Target, a carboxymuconolactone decarboxylase family protein from unclassified Minwuia: MTRFQLHTQETAPEDGRELLEKAEKSYGFVPNLIAGMVEAPATTEAYMALSRAVMKMSFTPEERHVVWFTINAYHDCTYCMAGHTRIANAEKIPQDVIEAARTNSPFADDRLNVLRAFTQKMVVQRGWVKDADLDHFMAAGFTKRNVIEIVGVIAHKVISNYTNHLVGTPLDPHSEQHAWTRPPSLAAE

Starting minibinder: MKFSAGLSEEEKREVERYILSFLIYWEQDDEEEVEEFIRFIRKRYPSLTEEEVREAIREFLEERR

Backbone model:
């Protein structure tokens, strides 16, 4: 926090002011993530564009949230885990899905277990998966498009997860009830 | 939310989630983005009409006021 600041209209780089305005219009407030990220307006613009692109992917909302939670949890991003929990609730994602994603415990729907496992392998191994991994993923009903879409989601969350690590981004007030601690099953990473 | 065009209850819940996602992440006051979302959701649920999707968007916006 002392090396980075949460910007306002008064402190932001000029081309960051428009981005703060867009964020407030979209969310009804400026998320602390964006307030910190606008130190680099081009990075913030890329992040917002990826947010829109993710929404156009072929994943269902439940699947999209599982991919997001998986990446955020692997990266130990407490800001994103809390914020995505609030958003998942706003999208009416089932509570059992949210809790399984947050605790790294089994989903009732095995397709979501396969999705999480594949997504985690993609993140951990920096895209170096084997043909058998691809076969298993697609046998569960996922597609080659989904494989490349996961690359896009990883890019999306690397921007926010790494920014939050550097900035020490505090939780937004409405996300504080969703504070999260990384499960022991992921802590050795 | 009334999607009378042959959707199961599970499908109606999924459509609701897509609409809530749209309201959170898309620029819903940008007509071009609204039209793009309508094409996106109708590709997955061809029985939905444009009017049904627009009415649902309006209803959720009113609930958020």
């Amino acid at each position: 926090m002392t090396r980075f600041q949460l910007h306002t209209q008064e402190t932001a780089p000029e081309d960051g002011r428009e981005l703060l305005e867009k964020a407030e219009k979209s969310y009804g407030f400026v998320p602390n993530l964006i307030a910190g990220m606008v130190e680099a307006p081009a990075t913030t613009e890329a992040y917002m564009a990826l947010s829109r692109a993710v929404m156009k992917m072929s994943f269902t909302p439940e699947e999209r949230h599982v991919v997001w939670f998986t990446i955020n949890a692997y990266h130990d991003c407490t800001y994103c885990m809390a914020g995505h929990t609030r958003i998942a609730n706003a999208e009416k994602i089932p509570q059992d899905v949210i809790e399984a994603a947050r605790t790294n415990s089994p989903f009732a729907d095995d397709r979501l277990n396969v999705l999480r496992a594949f997504t985690q392998k993609m993140v951990v191994q920096r895209g170096w998966v084997k043909d058998a991994d691809l076969d298993h993923f697609m046998a569960a009903g996922f597609t080659k498009r989904n494989v490349i879409e996961i690359v896009g989601v990883i890019a999306h969350k690397v921007i926010s997860n790494y920014t939050n690590h550097l900035v020490g981004t505090p939780l937004d007030p409405h996300s504080e009830q969703h504070a999260w601690t990384r499960p022991p099953s992921l802590a050795a990473e | 939310m009334k999607f009378s065009a042959g959707l199961s209850e599970e499908e109606k819940r999924e459509v609701e989630r897509y609409i809530l996602s749209f309201l959170i992440y898309w620029e819903q006051d940008d007509e071009e983005e609204v039209e793009e979302f309508i094409r996106f959701i109708r590709k997955r649920y061809p029985s939905l009409t444009e009017e049904e999707v627009r009415e649902a968007i309006r209803e959720f916006l009113e609930e958020r006021r």

All structures and binding changes here are computed predictions, not measurements.

## Mutant 1

Does R17E+Y18H increase binding, decrease it or leave it unchanged? In the binder's first helix, Arg17 forms a salt bridge with target Glu62 and touches Pro61, Pro94 and the Lys92 backbone. Binder Tyr18 rests on Pro61.

Prediction: Greatly decreased, with no reliable binding pose. Glu17 may repel target Glu62, but either substitution could be responsible.

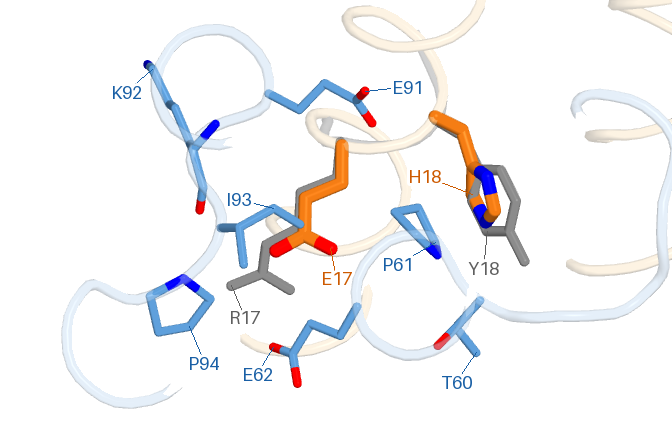
R17E+Y18H overlaid on the earlier pose near target Pro61 and Glu62, with old side chains gray, new ones orange and target residues blue. The close-ups each come from a single predicted structure, whose polar contacts are dashed; the text follows the consensus of the predictions, so the two can differ.

## Mutant 2

What would you expect from S21M? Ser21, in the same binder helix, hydrogen-bonds to target Arg64 and Glu91.

Prediction: Much weaker binding. The model cannot place the binder with confidence, perhaps because methionine is bulkier and lacks serine's hydroxyl.

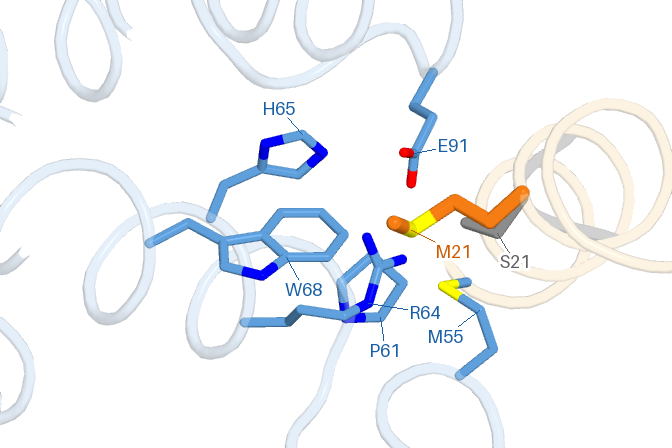
S21M overlaid on the earlier pose near target Arg64 and Glu91.

## Mutant 3

Is the binder improved by E14D+L20I? Along its first helix, Glu14 touches target Thr60, and Leu20 lies against Glu91 and Lys92.

Prediction: It appears not; binding worsens sharply and no dependable pose emerges. Aspartate's shorter reach or isoleucine's branching near the backbone could disturb the fit.

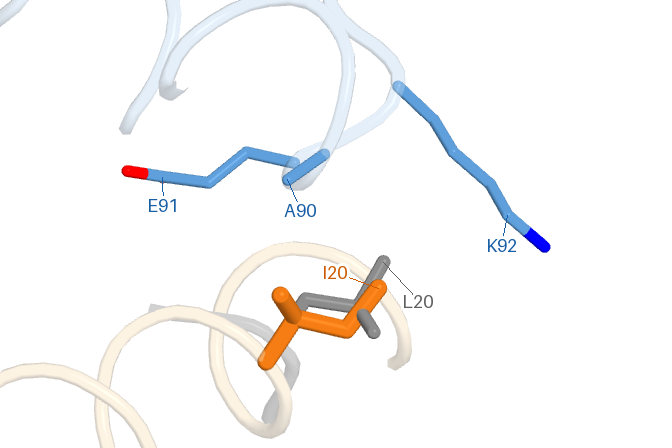
L20I beside target Ala90, Glu91 and Lys92.

## Mutant 4

Is Y25W a gain, a loss or a wash? Tyr25, at the end of the binder's first helix, sits against target Met55, Trp68 and Ile87.

Prediction: Gain. Trp25 keeps those contacts and adds a hydrogen bond to target Glu91, although binder Asp29 loses its salt bridge to target Lys25. The larger ring probably covers this hydrophobic patch better while offering an NH donor. This mutant becomes the current lead.

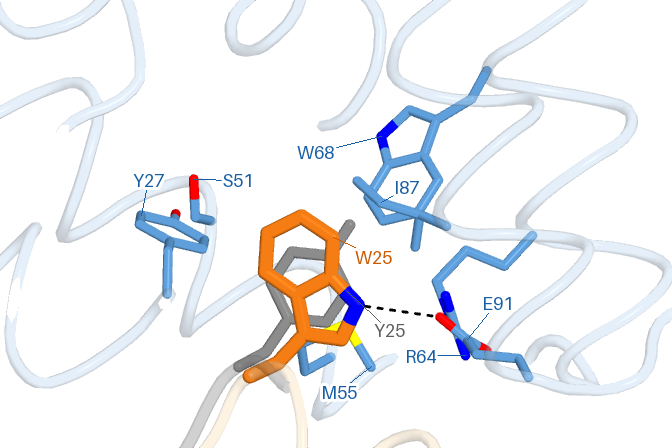
Y25W among target Met55, Trp68, Ile87 and Glu91.

## Mutant 5

With Trp25 in place, how does S21M affect binding? Binder Ser21 hydrogen-bonds to target Arg64 and touches Glu91.

Prediction: Greatly decreased, again without a credible pose. Trp25 does not appear to compensate for losing the serine.

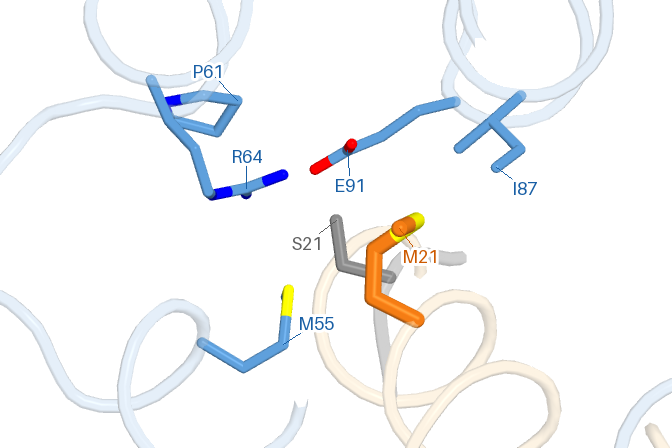
S21M near target Arg64 and Glu91.

## Mutant 6

What should happen with E27D+F60L? Glu27, in a binder loop, only grazes target Lys22 and Arg52. Phe60, in the binder's third helix, makes no lasting target contact.

Prediction: Stronger binding, probably. Asp27 forms a salt bridge with target Lys25, binder Ile24 gains contact with Glu91, and Leu60 stays off the interface. The new charge pair may help, but neither substitution is tested alone. Both carry forward in the current lead.

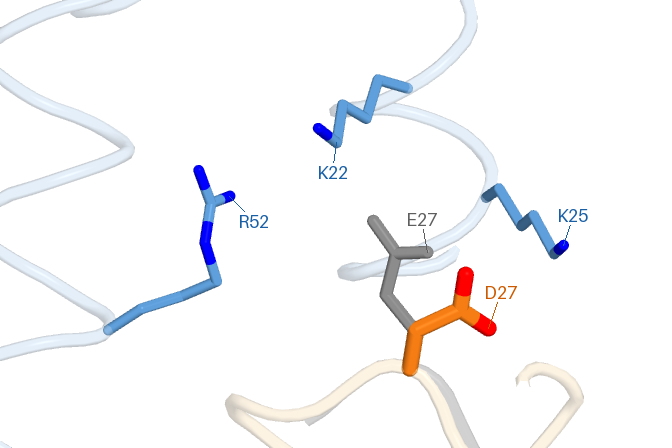
E27D near target Lys22, Lys25 and Arg52.

## Mutant 7

Does W25E improve the current lead? Binder Trp25 covers target Ser51, Met55, Trp68 and Ile87 and hydrogen-bonds to Glu91.

Prediction: It appears not; binding worsens. Glu25 retains only the Met55 contact. A charged side chain probably suits this largely nonpolar patch less well than either aromatic ring.

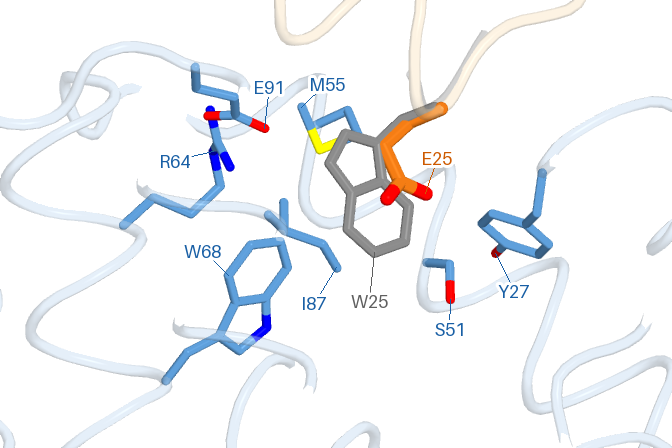
W25E near target Met55, Trp68 and Ile87.

## Mutant 8

Gain, loss or wash for Y18W+L20E? Binder Tyr18 touches target Pro61, while Leu20 rests against Glu91 and Lys92.

Prediction: A large loss. Trp18 touches target Thr60 and Pro61. Glu20 keeps leucine's neighbours and forms a salt bridge with Lys92, but binder Glu16 loses its own bridge and packing there. The new bridge may merely replace the old while putting a negative charge beside Glu91, though the bulkier Trp18 could also be at fault.

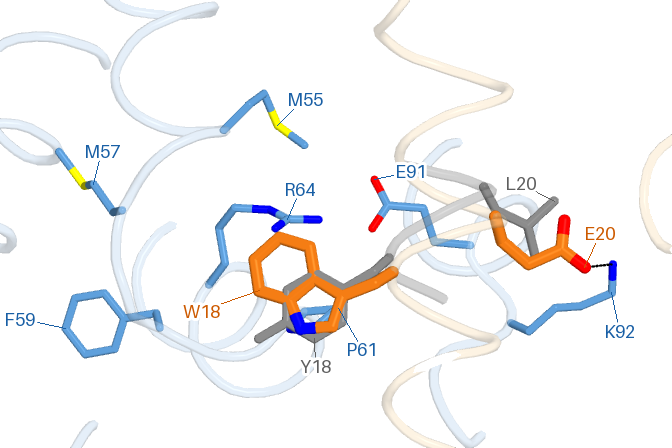
Y18W+L20E near target Pro61, Glu91 and Lys92.

## Mutant 9

Does binding rise, fall or hold with W25E+E36D? Binder Trp25 lies on the target patch around Trp68, and Glu36, in the binder's second helix, forms a salt bridge with target Lys56.

Prediction: It falls steeply. Glu25 touches Met55 and hydrogen-bonds to target Tyr27, while Asp36 has no stable partner. The drop exceeds that of W25E alone, suggesting that losing the Lys56 bridge adds a cost here.

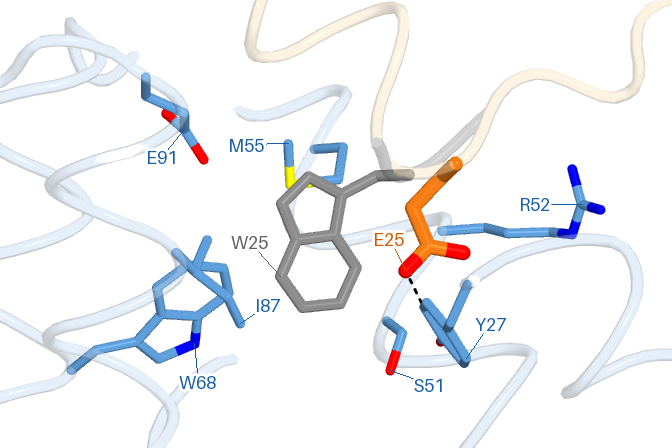
W25E near target Tyr27, Met55 and Trp68.

## Mutant 10

What would S21M do now that the current lead includes E27D+F60L? Binder Ser21 hydrogen-bonds to target Arg64 and Glu91.

Prediction: Weaker binding, likely. This time there is a pose, with Met21 against target Met55 and Arg64, but that packing apparently cannot replace serine's hydrogen bonds.

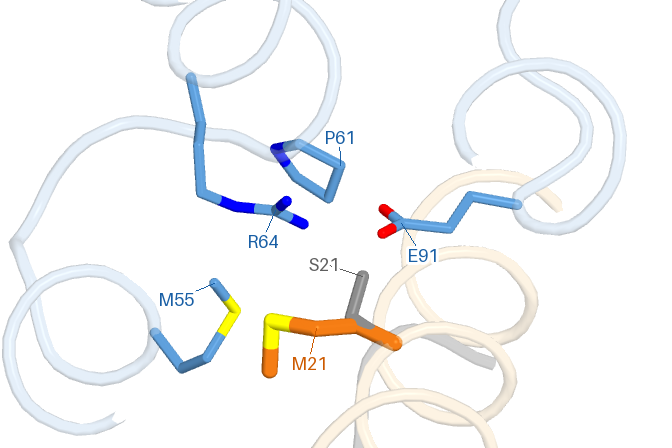
S21M beside target Met55, Arg64 and Glu91.

## Mutant 11

Is R17Q an improvement? Binder Arg17 touches target Pro61 and Lys92 and forms a salt bridge with Glu62.

Prediction: It appears not; binding is about the same. Gln17 keeps the Pro61 contact and hydrogen-bonds to the Lys92 backbone, while binder Glu14 loses touch with Thr60. The Glu62 bridge seems dispensable when a neutral polar residue takes over. The current lead keeps Arg17.

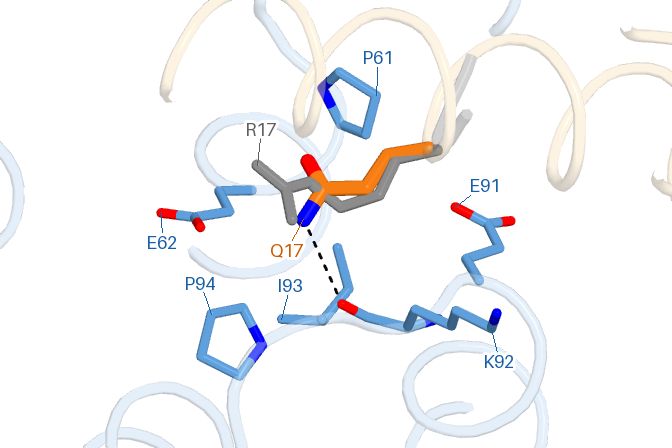
R17Q near target Pro61, Glu62 and Lys92.

## Mutant 12

Is S21M+E36D a gain, a loss or a wash? Binder Ser21 hydrogen-bonds to target Arg64 and Glu91, and binder Glu36 pairs with Lys56.

Prediction: Loss. Met21 touches Met55, Arg64 and Glu91 without hydrogen bonding, and Asp36 makes no sustained contact. S21M alone gives a similar result, so the share due to E36D is unclear.

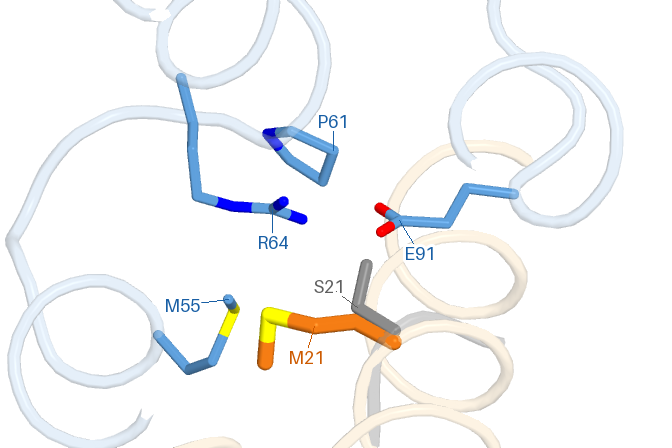
S21M near target Met55, Arg64 and Glu91.

## Mutant 13

Is binding increased, decreased or unchanged by S21N? The hydroxyl of binder Ser21 links target Arg64 and Glu91.

Prediction: Greatly decreased. Asn21 touches Met55 and Glu91 and hydrogen-bonds to Glu91, but not to Arg64. Polarity alone seems insufficient, so serine's size and bonding geometry probably matter.

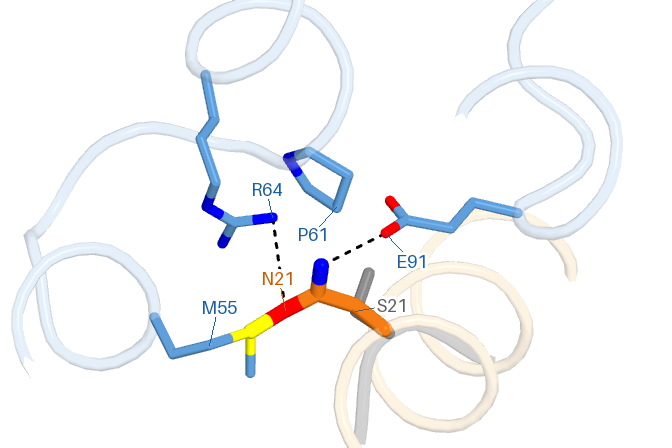
S21N beside target Met55, Arg64 and Glu91.

## Mutant 14

What would you expect if S21R replaced the binder serine that bonds to target Arg64 and Glu91?

Prediction: Much weaker binding, with no trustworthy pose. Arginine could in principle pair with Glu91, but it probably crowds the site and repels Arg64.

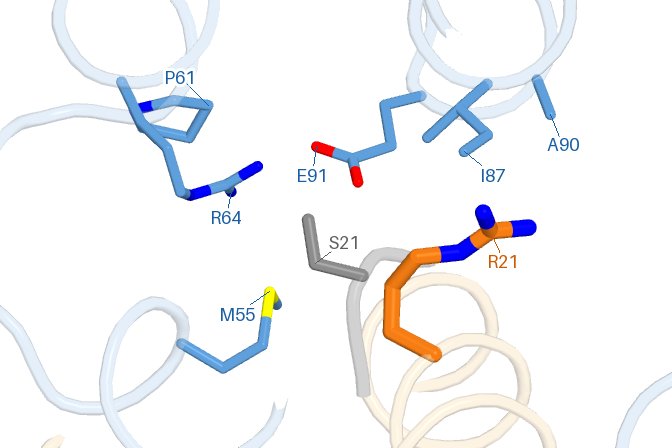
S21R near target Arg64 and Glu91.

## Mutant 15

Does S21M+E33D improve the binder? Its Ser21 bonds to target Arg64 and Glu91, while Glu33, in its second helix, only brushes target Arg52.

Prediction: It appears not; binding worsens. Met21 lies against Met55, Arg64 and Glu91, Asp33 gains a salt bridge with Arg52, and binder Ile24 loses contact with Glu91. The added bridge apparently does not offset the missing serine.

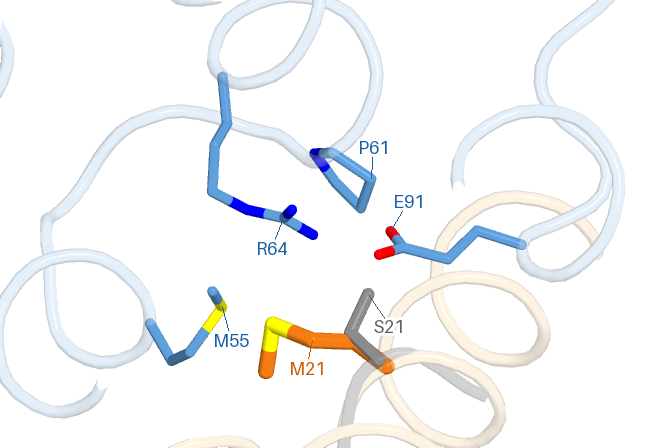
S21M among target Met55, Pro61, Arg64 and Glu91.

## Mutant 16

Gain, loss or wash for F40H? Phe40, in the binder's second helix, rests against target Lys56.

Prediction: Gain. His40 also rests on Lys56, so its own contacts do not explain the result. Elsewhere, binder Arg17, Ser21 and Arg44 gain packing with target Glu62, Glu91 and Thr60, respectively. The smaller, more polar ring may let the binder settle closer. This mutant becomes the current lead.

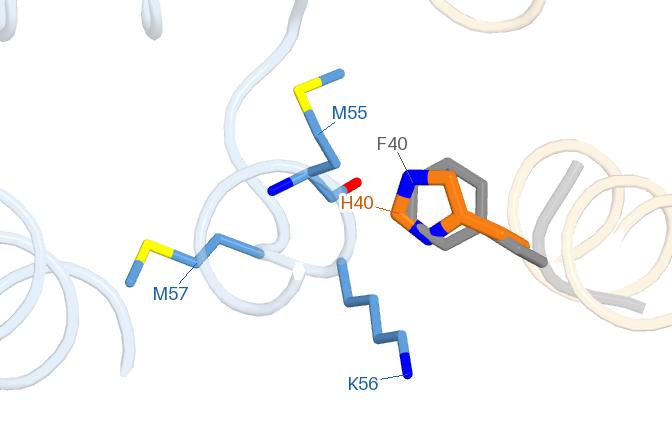
F40H beside target Met55, Lys56 and Met57.

## Mutant 17

How does E36I change binding? Binder Glu36 both lies against target Lys56 and forms a salt bridge with it.

Prediction: Decreased. Ile36 makes no persistent target contact, and binder Arg17 loses its packing with Glu62. Since Asp36 also fails to hold Lys56, the bridge probably needs both glutamate's charge and its length.

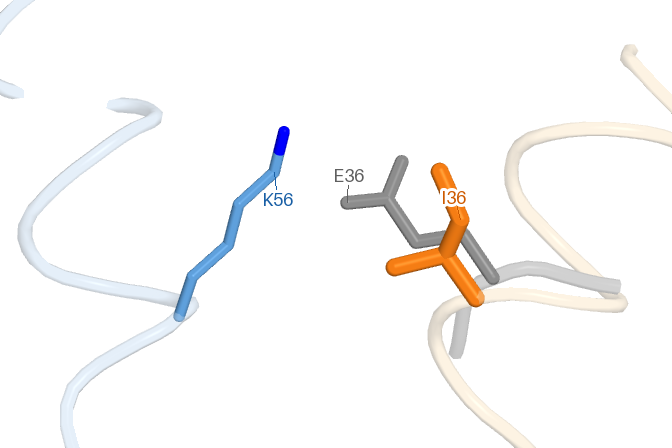
E36I near target Lys56.

## What the target wants

The best design is mutant 16, carrying Y25W+E27D+F40H+F60L: MKFSAGLSEEEKREVERYILSFLIWWDQDDEEEVEEFIRHIRKRYPSLTEEEVREAIRELLEERR

It is predicted to bind far better than the start, with a confidently modelled interface.

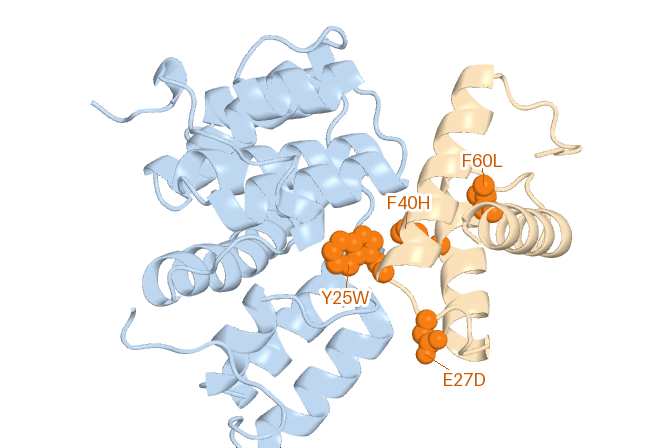
The final complex, with the target pale blue, the binder pale orange and side chains that differ from the start as orange spheres.

The predictions favor an interface carried by the binder's first helix. Position 25 prefers a large aromatic residue, with tryptophan covering target Met55, Trp68 and Ile87 and bonding to Glu91. Position 21 prefers small, polar serine beside Arg64 and Glu91. Position 17 accepts arginine or glutamine near Pro61. Binder Glu14, Tyr18 and Leu20 are sensible to keep, though they are only changed in pairs.

Around target Lys56, the predictions favor binder Glu36 for its salt bridge and histidine over phenylalanine at 40, with the untested Trp26 alongside. Asp27 and Leu60 are supported only together, and the Asp27 bridge is absent from the final model.

The predictions argue against methionine, asparagine or arginine at binder position 21, glutamate at 25, and side chains at 36 that cannot pair with Lys56. They also caution against trusting a new salt bridge by itself, since mutants 8 and 15 each gain one and are still expected to bind more weakly.